# An antibody Fv against a Bacillota DUF2442 domain

The binder covers a surface built from a strand near the target's N-terminus, a short helix and the loop that follows it. The light chain lies mainly along the strand, the heavy chain faces the helix, and both reach the loop. The target is a DUF2442 domain-containing protein from Bacillota.

Target sequence: MAKISYVATCADPEGGTLGTLLDIHFHNGQVLLLSLKSKQDDPDFLRLYRNGKLSFPETDGEGIYWRDGPRLSLSEVMEMARET

Starting Fv: VH: DVQLQESGPGLVKPSQSLSLTCSVTGYSIKDDGDLNWIRQFPGNKLEWMGYIDYDGDTEYNPSLKNRVSITRDTSKNQFFLKLNSVTAEDTARYYCTRLYLFGFYWGQGTLVTVSA VL: DIVMTQSQKFMSTSVGDRVSITCKASQNLGRQLAWYQQKPGQSPKLLIYSASYKATGVPDRFTGSGSGTDFTLTINNMKSEDLADYFCQQQRSYKFTFGAGTKLELK

Here is the predicted structure of the unmutated complex.
């Protein structure tokens, strides 16, 4: 799997409580739009939502994380993408 | 409906502190969201000053050189701006805002003039 | 800091025109960009979020487009109530920054 080049967010009108898509760009030019709907009951993601921090993910190339918050590995990202 | 209303003195002398209050109606500030201060200078330039989050943690614009503090009183459903050591360059319309989903929702704004 | 550039400070237009307002970012935003409308004497109001989604109550004649560093707000069939200042704003980074604004004026 290619490394993540950058990650951003956009609105997900059908995405439940969190209402957020991850806009994941890989170094090989591939793009994945990943809904966070599956995390709508996760306390760490609900905290990000309540604090207005959900829109500010970061990457180290091998995962997506939020400062002082949860991390999603590439394998978790792919699992979440397959489940939808 | 959520409403944000700024209040405070409209005139402040140089070297003094500017203090503003944002009164929030339509939701409880202990429940969600970033509460922000944004100012608009003569000539329309907008500058984000900082926020206080649901947990009470703050983040400030570093260009304000630690002159800014934001606090809240959840029992009154209010949050506050203090800007120390003001100069004429701090003359602006000050807005309290709520970041909700992917956009800012703005109060009416209050004009603060810094003049001798 | 992410610098937001609206190269057109003023735009002259007529009722019924198609108007396109541009905004350029100094860094890749993906789609994390909002547009605000500010009429004289009023506070900014959210028009567009996530580059292309209209806020509640925004007329269909407003569309947002773009991603990365180049973004456009388009007003189709411009109406007199659309005469306002328009600001872009990046939401990629906590130090939120705004464009300097574009004022629509009648010819």
């Amino acid at each position: 799997m290619a490394k993540i080049s950058y990650v951003a967010t956009c609105a997900d009108p059908e995405g439940g409580t969190l209402g957020t898509l991850l806009d994941i760009h890989f170094h090989n030019g591939q793009v994945l739009l990943l809904s966070l709907k599956s995390k709508q009951d996760d306390p760490d993601f609900l905290r990000l939502y309540r604090n207005g921090k959900l829109s500010f993910p970061e990457t180290d190339g091998e995962g997506i994380y939020w400062r002082d918050g949860p991390r999603l590995s590439l394998s978790e990202v792919m699992e979440m993408a397959r489940e939808t | 409906d959520v409403q944000l209303q700024e209040s405070g003195p409209g005139l402040v002398k140089p070297s003094q502190s500017l203090s503003l209050t944002c009164s929030v109606t339509g939701y409880s500030i202990k429940d969600d969201g970033d509460l922000n201060w944004i100012r608009q200078f003569p000539g329309n330039k907008l500058e984000w000053m900082g926020y206080i989050d649901y947990d009470g943690d703050t983040e400030y614009n570093p260009s304000l050189k630690n002159r800014v503090s934001i606090t809240r009183d959840t029992s009154k459903n209010q949050f506050f701006l203090k800007l120390n050591s003001v100069t004429a360059e701090d003359t602006a319309r000050y807005y309290c805002t709520r970041l909700y989903l992917f956009g800012f929702y703005w109060g009416q704004g209050t004009l603060v003039t810094v003049s001798a | 800091d992410i610098v937001m550039t609206q190269s057109q400070k003023f735009m002259s237009t007529s009722v019924g025109d198609r108007v396109s307002i541009t905004c350029k970012a100094s860094q890749n935003l993906g789609r994390q960009l909002a547009w605000y409308q500010q009429k004289p004497g009023q506070s900014p109001k959210l028009l567009i979020y996530s580059a292309s989604y209209k806020a509640t109550g925004v007329p269909d004649r407003f569309t947002g487009s773009g991603s990365g560093t180049d973004f456009t707000l388009t007003i189709n069939n411009m109406k007199s109530e659309d005469l306002a200042d328009y600001f872009c704003q990046q939401q990629r980074s906590y130090k939120f920054t705004f464009g300097a604004g574009t004022k629509l004026e009648l010819k």

The structures and binding effects here are a model's estimates, plausible perhaps, but not measured. Numbering runs sequentially along each chain, without an antibody scheme. Each variant is built on and compared with the reference, the best design up to that point.

## Around target Lys53, Cys10 and Phe56

Heavy D53S with light Y49P is predicted to impair binding. In the reference, heavy Asp53 forms a salt bridge with target Lys53, and light Tyr49 rests on target Ala11. Serine lacks the charge and proline may strain the framework, but the variant has no reliable pose to check either idea.

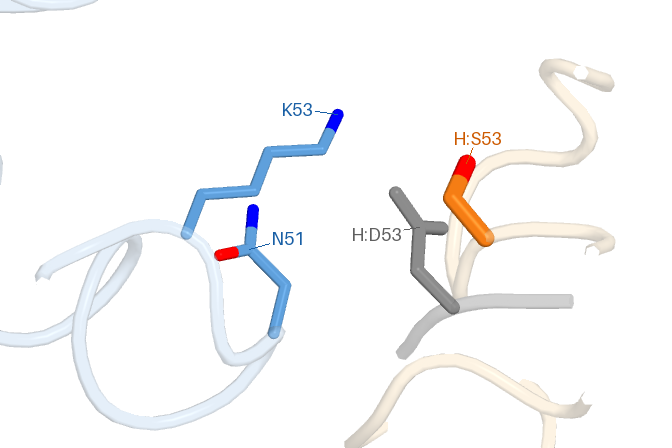
Heavy D53S beside target Asn51 and Lys53, with the old side chain gray, the new one orange and target residues blue. These views use one predicted model apiece and draw its polar contacts as dashes; a bond that most other predictions lack is treated as absent in the text.

Heavy Y51R/F102K with light Y94F comes out behind in the prediction. The original rings lie against the target: heavy Tyr51 on Lys53, heavy Phe102 on Thr9 through Ala11, Thr20 and Ser55, and light Tyr94 on Phe56. The new placement is uncertain, though arginine beside lysine and a charge on an uncharged patch are both plausible liabilities.

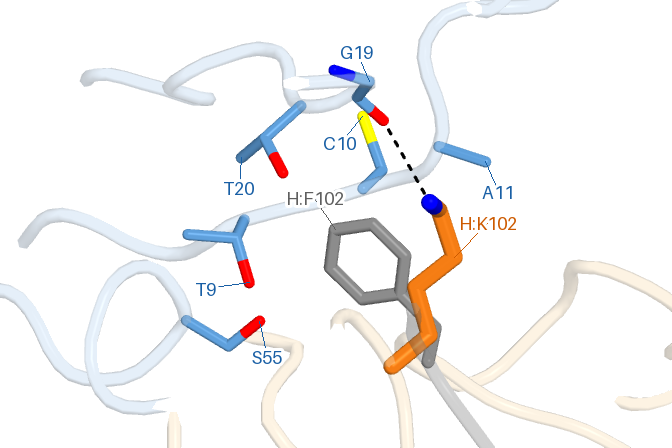
Heavy F102K with target Thr9, Cys10, Ala11, Thr20 and Ser55.

With light R31D/Y94K, predicted affinity is much lower. Light Arg31 in CDR-L1 originally leans on target Cys10, and light Tyr94 in CDR-L3 on target Phe56. Both mutations change the charge, and without a dependable pose I can't apportion the loss.

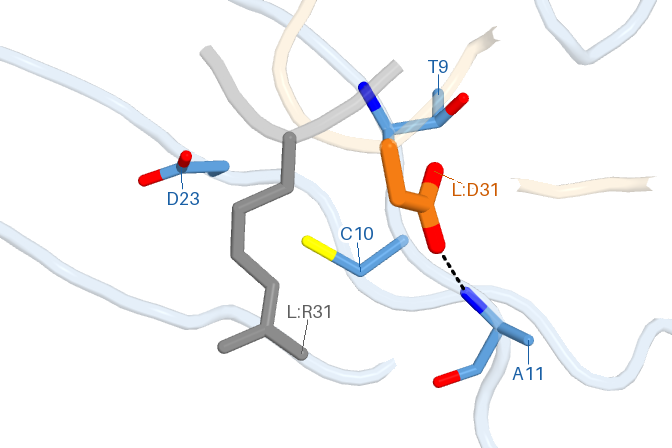
Light R31D near target Thr9, Cys10, Ala11 and Asp23.

Heavy D53Q/F102T is predicted to diminish binding sharply. Glutamine cannot keep the salt bridge to target Lys53, and threonine offers less surface than phenylalanine for covering the target strand. That is chemical inference, since the model cannot place this variant with confidence.

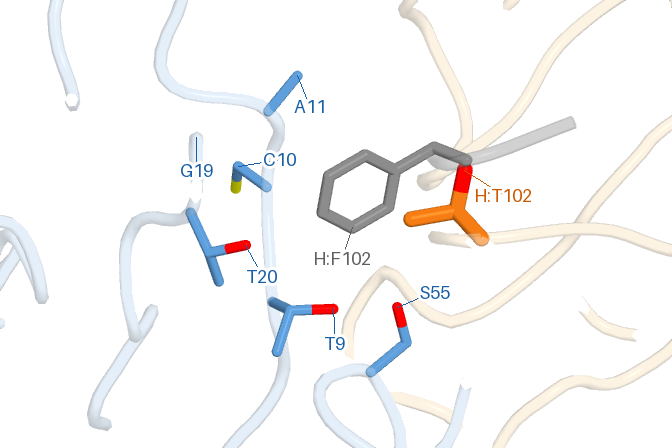
Heavy F102T facing target Thr9, Cys10, Ala11 and Thr20.

For heavy D31Y with light Y49H/F96Y, the predicted effect is negative. Heavy Asp31 only grazes target Arg50, while light Tyr49 and Phe96 sit against target Ala11 and Phe56, respectively. More polar rings may suit those nonpolar partners less well, but the new geometry is unresolved.

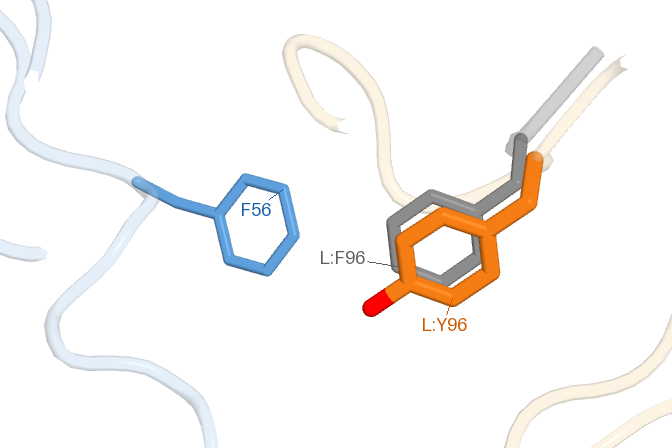
Light F96Y next to target Phe56.

## The heavy-chain loops at the end of the target helix

Heavy D31T/D34N comes out far ahead in the prediction and becomes the reference. Heavy Thr31 brushes target Arg50 much as the aspartate does. Heavy Asp34 is only loosely in touch with the target, whereas Asn34 hydrogen-bonds to the backbone of target Asn51, although heavy Tyr54 loses a backbone hydrogen bond with that residue.

An amide can donate a hydrogen bond to a backbone carbonyl, which a carboxylate cannot. This may explain the gain, but the two CDR-H1 mutations are not tested separately.

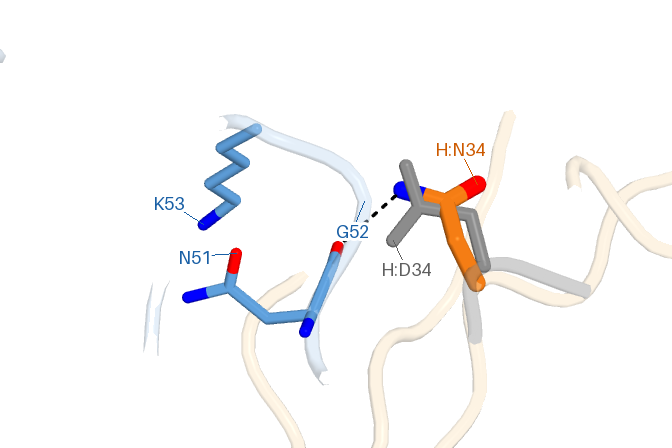
Heavy D34N alongside target Asn51, Gly52 and Lys53.

Heavy D55N/L101V is predicted to impair binding severely. Heavy Asp55 pairs with target Arg47, while neutral Asn55 finds no stable partner. Heavy Val101 keeps the leucine's contact with target Tyr49 and adds a backbone hydrogen bond to target Ser55, but heavy Phe102 leaves target Thr9. The lost salt bridge is a likely contributor.

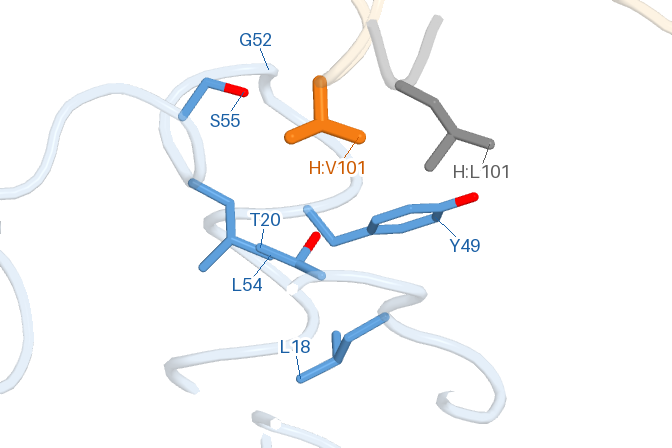
Heavy L101V among target Thr20, Tyr49, Gly52 and Ser55.

Heavy L101Y with light S50Y lands far behind in the prediction. Heavy Leu101 sits on target Tyr49, and light Ser50 fits against target Cys10 and Ala11, hydrogen-bonding to the latter's backbone. Two bulky rings may crowd these sites, though no trustworthy pose emerges.

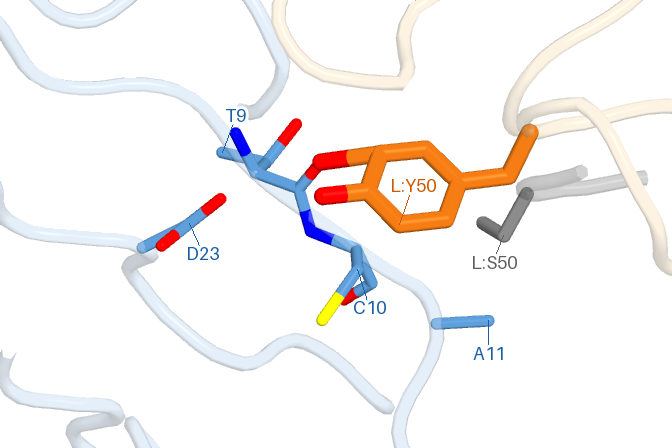
Light S50Y by target Thr9, Cys10 and Ala11.

## Light CDR-L3 and heavy CDR-H2

Light Y53F/Y94R is predicted to improve binding, and both mutations carry forward. Light Phe53 covers target Ala11 and Pro13 just as tyrosine does, so the hydroxyl seems dispensable. Light Tyr94 by now hardly reaches target Phe56, whereas Arg94 lies against target Lys53, Phe56 and Arg67. Heavy Tyr54 also regains hydrogen bonds to target Arg50 and Asn51.

The added packing may outweigh having like charges so close, but the contacts don't settle which mutation helps.

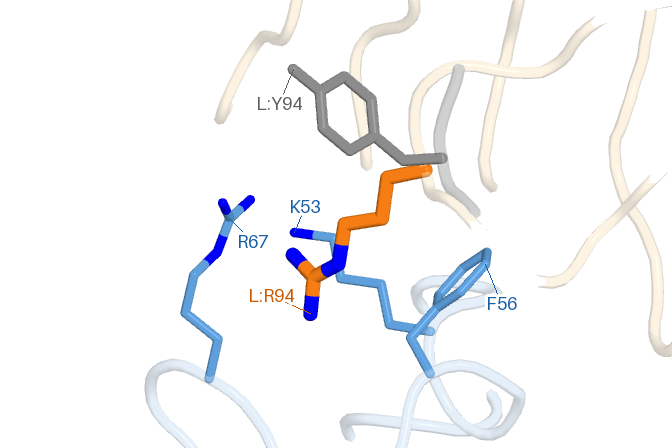
Light Y94R with target Lys53, Phe56 and Arg67.

Heavy Y54F with light L29I leaves predicted affinity about the same, so the reference stays. Heavy Phe54 gives up the tyrosine's hydrogen bonds but lies against target Arg47, Arg50 and Asn51, and heavy Asp57 gains a salt bridge to target Lys53. Light Ile29 drops a marginal contact with target Ala8. Gains and losses may simply balance.

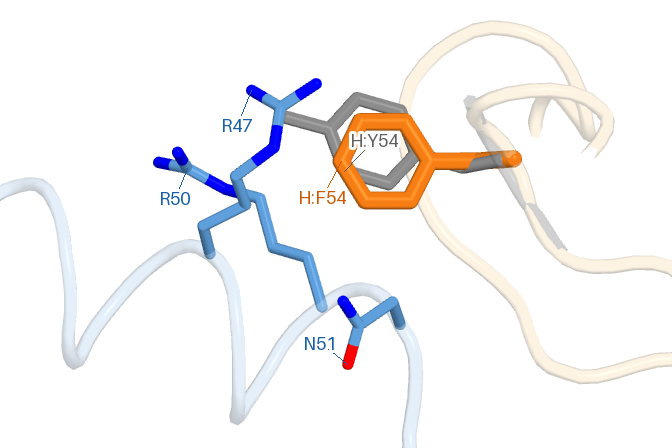
Heavy Y54F against target Arg47, Arg50 and Asn51.

The predicted effect of heavy G33A/N34D/Y51H is negative. Heavy Ala33 preserves the backbone-to-backbone hydrogen bond with target Arg50, but heavy Asp34 merely touches target Gly52 and loses the bond to the Asn51 backbone. Heavy His51 no longer covers target Lys53, and heavy Glu59 loses its salt bridge to target Arg67. This fits a preference for asparagine at heavy 34 without isolating it.

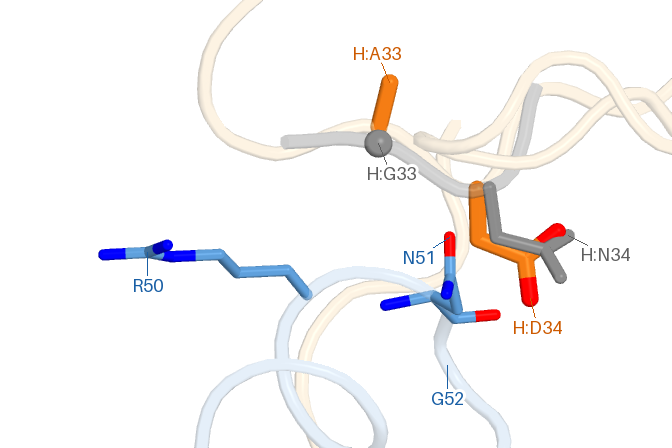
Heavy N34D and G33A near target Arg50, Asn51 and Gly52.

Heavy Y54F/L101K comes out level in the prediction and is not kept. Heavy Phe54 again trades hydrogen bonds for packing. Heavy Lys101 rests on target Tyr49 as leucine does, presumably using the hydrocarbon part of its side chain.

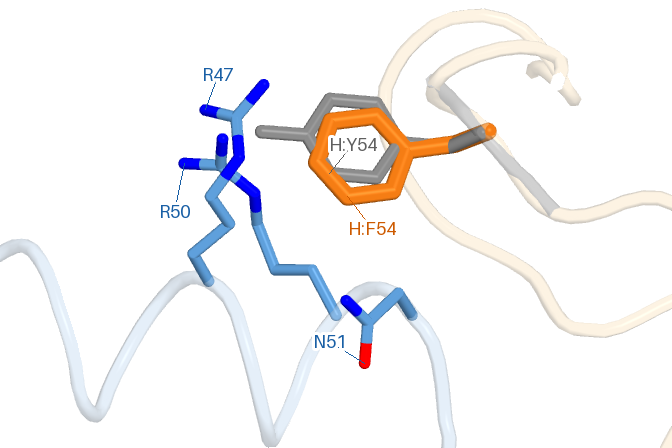
Heavy Y54F beside target Arg47, Arg50 and Asn51.

## Target Arg47 and the strand under the light chain

Heavy D55E/L101K with light L29I is predicted to boost binding, making it the new reference. In the preceding reference, heavy Asp55 hydrogen-bonds to target Asn51. The longer Glu55 instead lies along target Arg47 and forms a salt bridge with it, while heavy Lys101 and light Ile29 keep their predecessors' contacts.

Elsewhere, heavy Asp57 pairs with target Lys53, light Arg92 reaches target Ala8 and the Pro57 backbone, and heavy Tyr54 loses its hydrogen bonds. Glutamate is the likeliest source of the gain, since the other two mutations each appear in a neutral variant, though always alongside heavy Y54F.

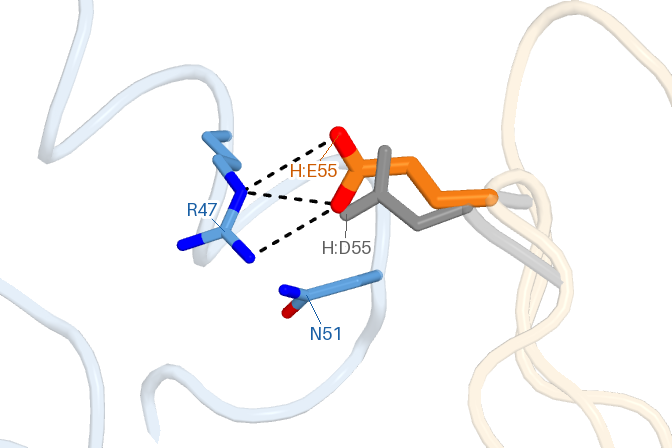
Heavy D55E with target Arg47 and Asn51.

Predicted affinity is far lower for heavy E55L with light Q32Y. Heavy Leu55 still touches target Arg47 but cannot form the salt bridge. Light Gln32 hydrogen-bonds to target Thr9 and the backbones of Thr9 and Ser55, whereas Tyr32 shifts to target Phe56 and Pro57. Its new bond to the Pro57 backbone apparently does not make up for these losses.

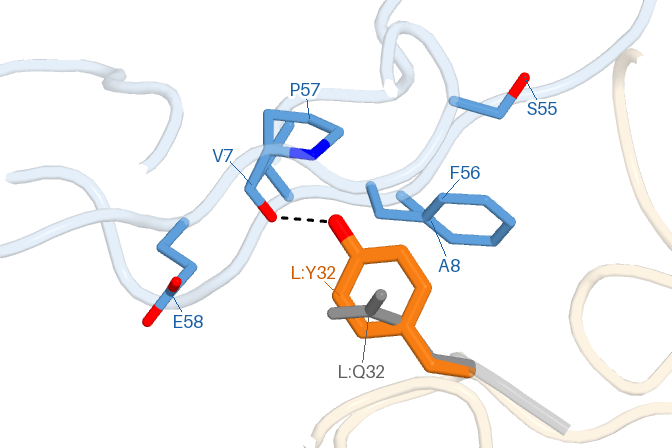
Light Q32Y, with the old binder laid onto the new pose, near target Ala8, Ser55, Phe56 and Pro57.

Heavy E55R with light S93R/R94E falls behind in the prediction. Light Glu94 forms salt bridges with target Lys53 and Arg67, and light Arg93, like serine, just skims target Phe56. However, heavy Arg55 abandons target Arg47 and brings a positive charge near target Lys53, whose bridge to heavy Asp57 disappears. Those losses could mask a benefit from light Glu94.

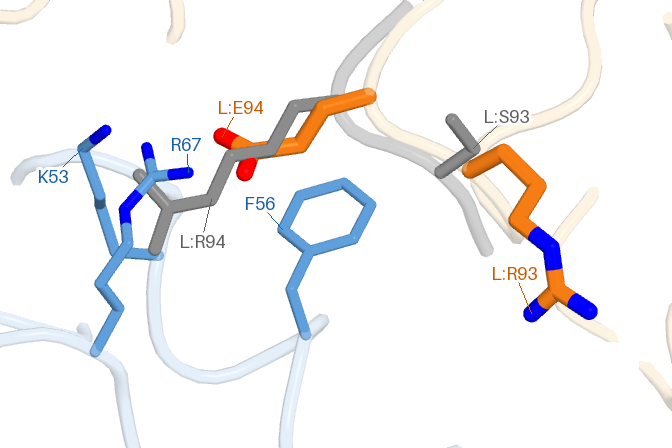
Light R94E and S93R around target Lys53, Phe56 and Arg67.

For heavy Y51E with light S50M/R92V, the predicted effect is strongly negative. Heavy Glu51 replaces ring packing on target Lys53 with a salt bridge, but heavy Asp57 loses its own. Light Met50 touches target Thr9 and Cys10 without serine's bond to the Ala11 backbone, and light Val92 lacks arginine's bonds to the target's Val7 and Pro57 backbone. Losing these anchors probably weakens the light chain's hold.

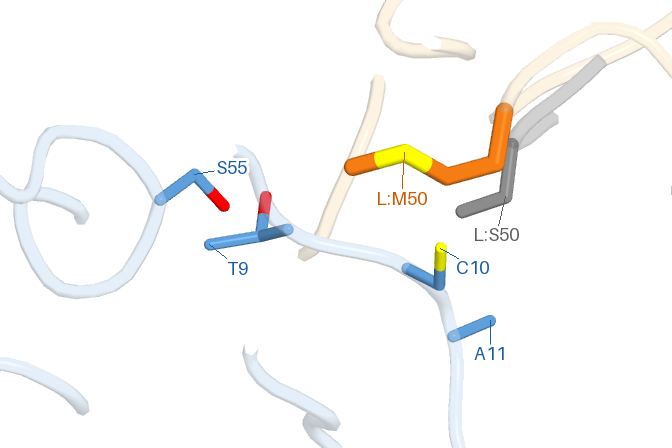
Light S50M next to target Thr9, Cys10, Ala11 and Ser55.

Light I29V/R31S makes little predicted difference, and the reference stands. Light Val29 loses a faint contact with target Ala8, while light Ser31 touches target Cys10 as arginine does. Light Arg92 slips off target Ala8 and Pro57 at no evident cost. A positive charge at light 31 therefore seems optional.

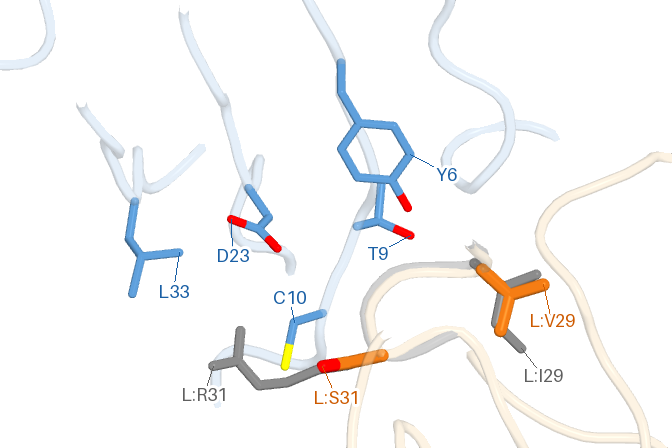
Light R31S and I29V near target Tyr6, Thr9 and Cys10.

Heavy E55N/Y100A is predicted to diminish binding. Heavy Asn55 scarcely reaches target Arg47, and heavy Asp57 again parts from target Lys53. Heavy Ala100 removes only a marginal contact with target Tyr49, so the missing salt bridges are the more visible explanation.

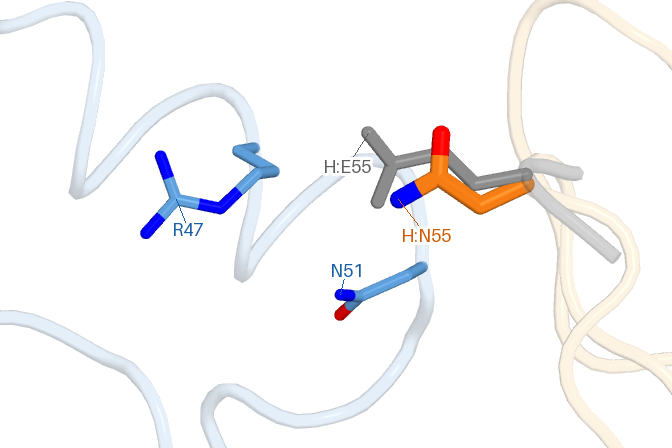
Heavy E55N facing target Arg47 and Asn51.

## The interface as a whole

The best design carries heavy D31T/D34N/D55E/L101K and light L29I/Y53F/Y94R. It comes out far ahead of the start in the prediction, with a confidently modelled interface.

Final Fv: VH: DVQLQESGPGLVKPSQSLSLTCSVTGYSIKTDGNLNWIRQFPGNKLEWMGYIDYEGDTEYNPSLKNRVSITRDTSKNQFFLKLNSVTAEDTARYYCTRLYKFGFYWGQGTLVTVSA VL: DIVMTQSQKFMSTSVGDRVSITCKASQNIGRQLAWYQQKPGQSPKLLIYSASFKATGVPDRFTGSGSGTDFTLTINNMKSEDLADYFCQQQRSRKFTFGAGTKLELK

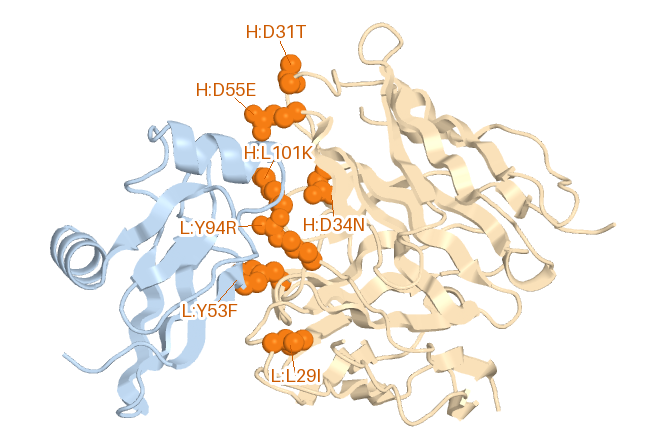
The whole final complex, with the target pale blue, the binder pale orange and the side chains that differ from the start as orange spheres.

On the heavy chain, the predictions favor acids facing the target's basic residues: Glu55 for Arg47, Asp53 and Asp57 for Lys53, and Glu59 for Arg67. They also favor a hydrogen-bond donor at heavy 34 for the target's Asn51 backbone. Rings suit heavy 51, 54 and 102 and light 49, 53 and 96, with the hydroxyl apparently optional at heavy 54 and light 53.

Along the target strand, the predictions favor side chains that can bond to its backbone: light Gln32, a small light Ser50 and light Arg92. Light Arg94 is accommodated near target Phe56 despite its positive neighbors, and light 29 and 31 allow some variation.

Most mutations are tested in combination, so single-site lessons remain inferences. Even so, the predictions argue against removing the acid at heavy 53 or 55, replacing heavy Phe102 with a polar residue, or enlarging light 32 or 50.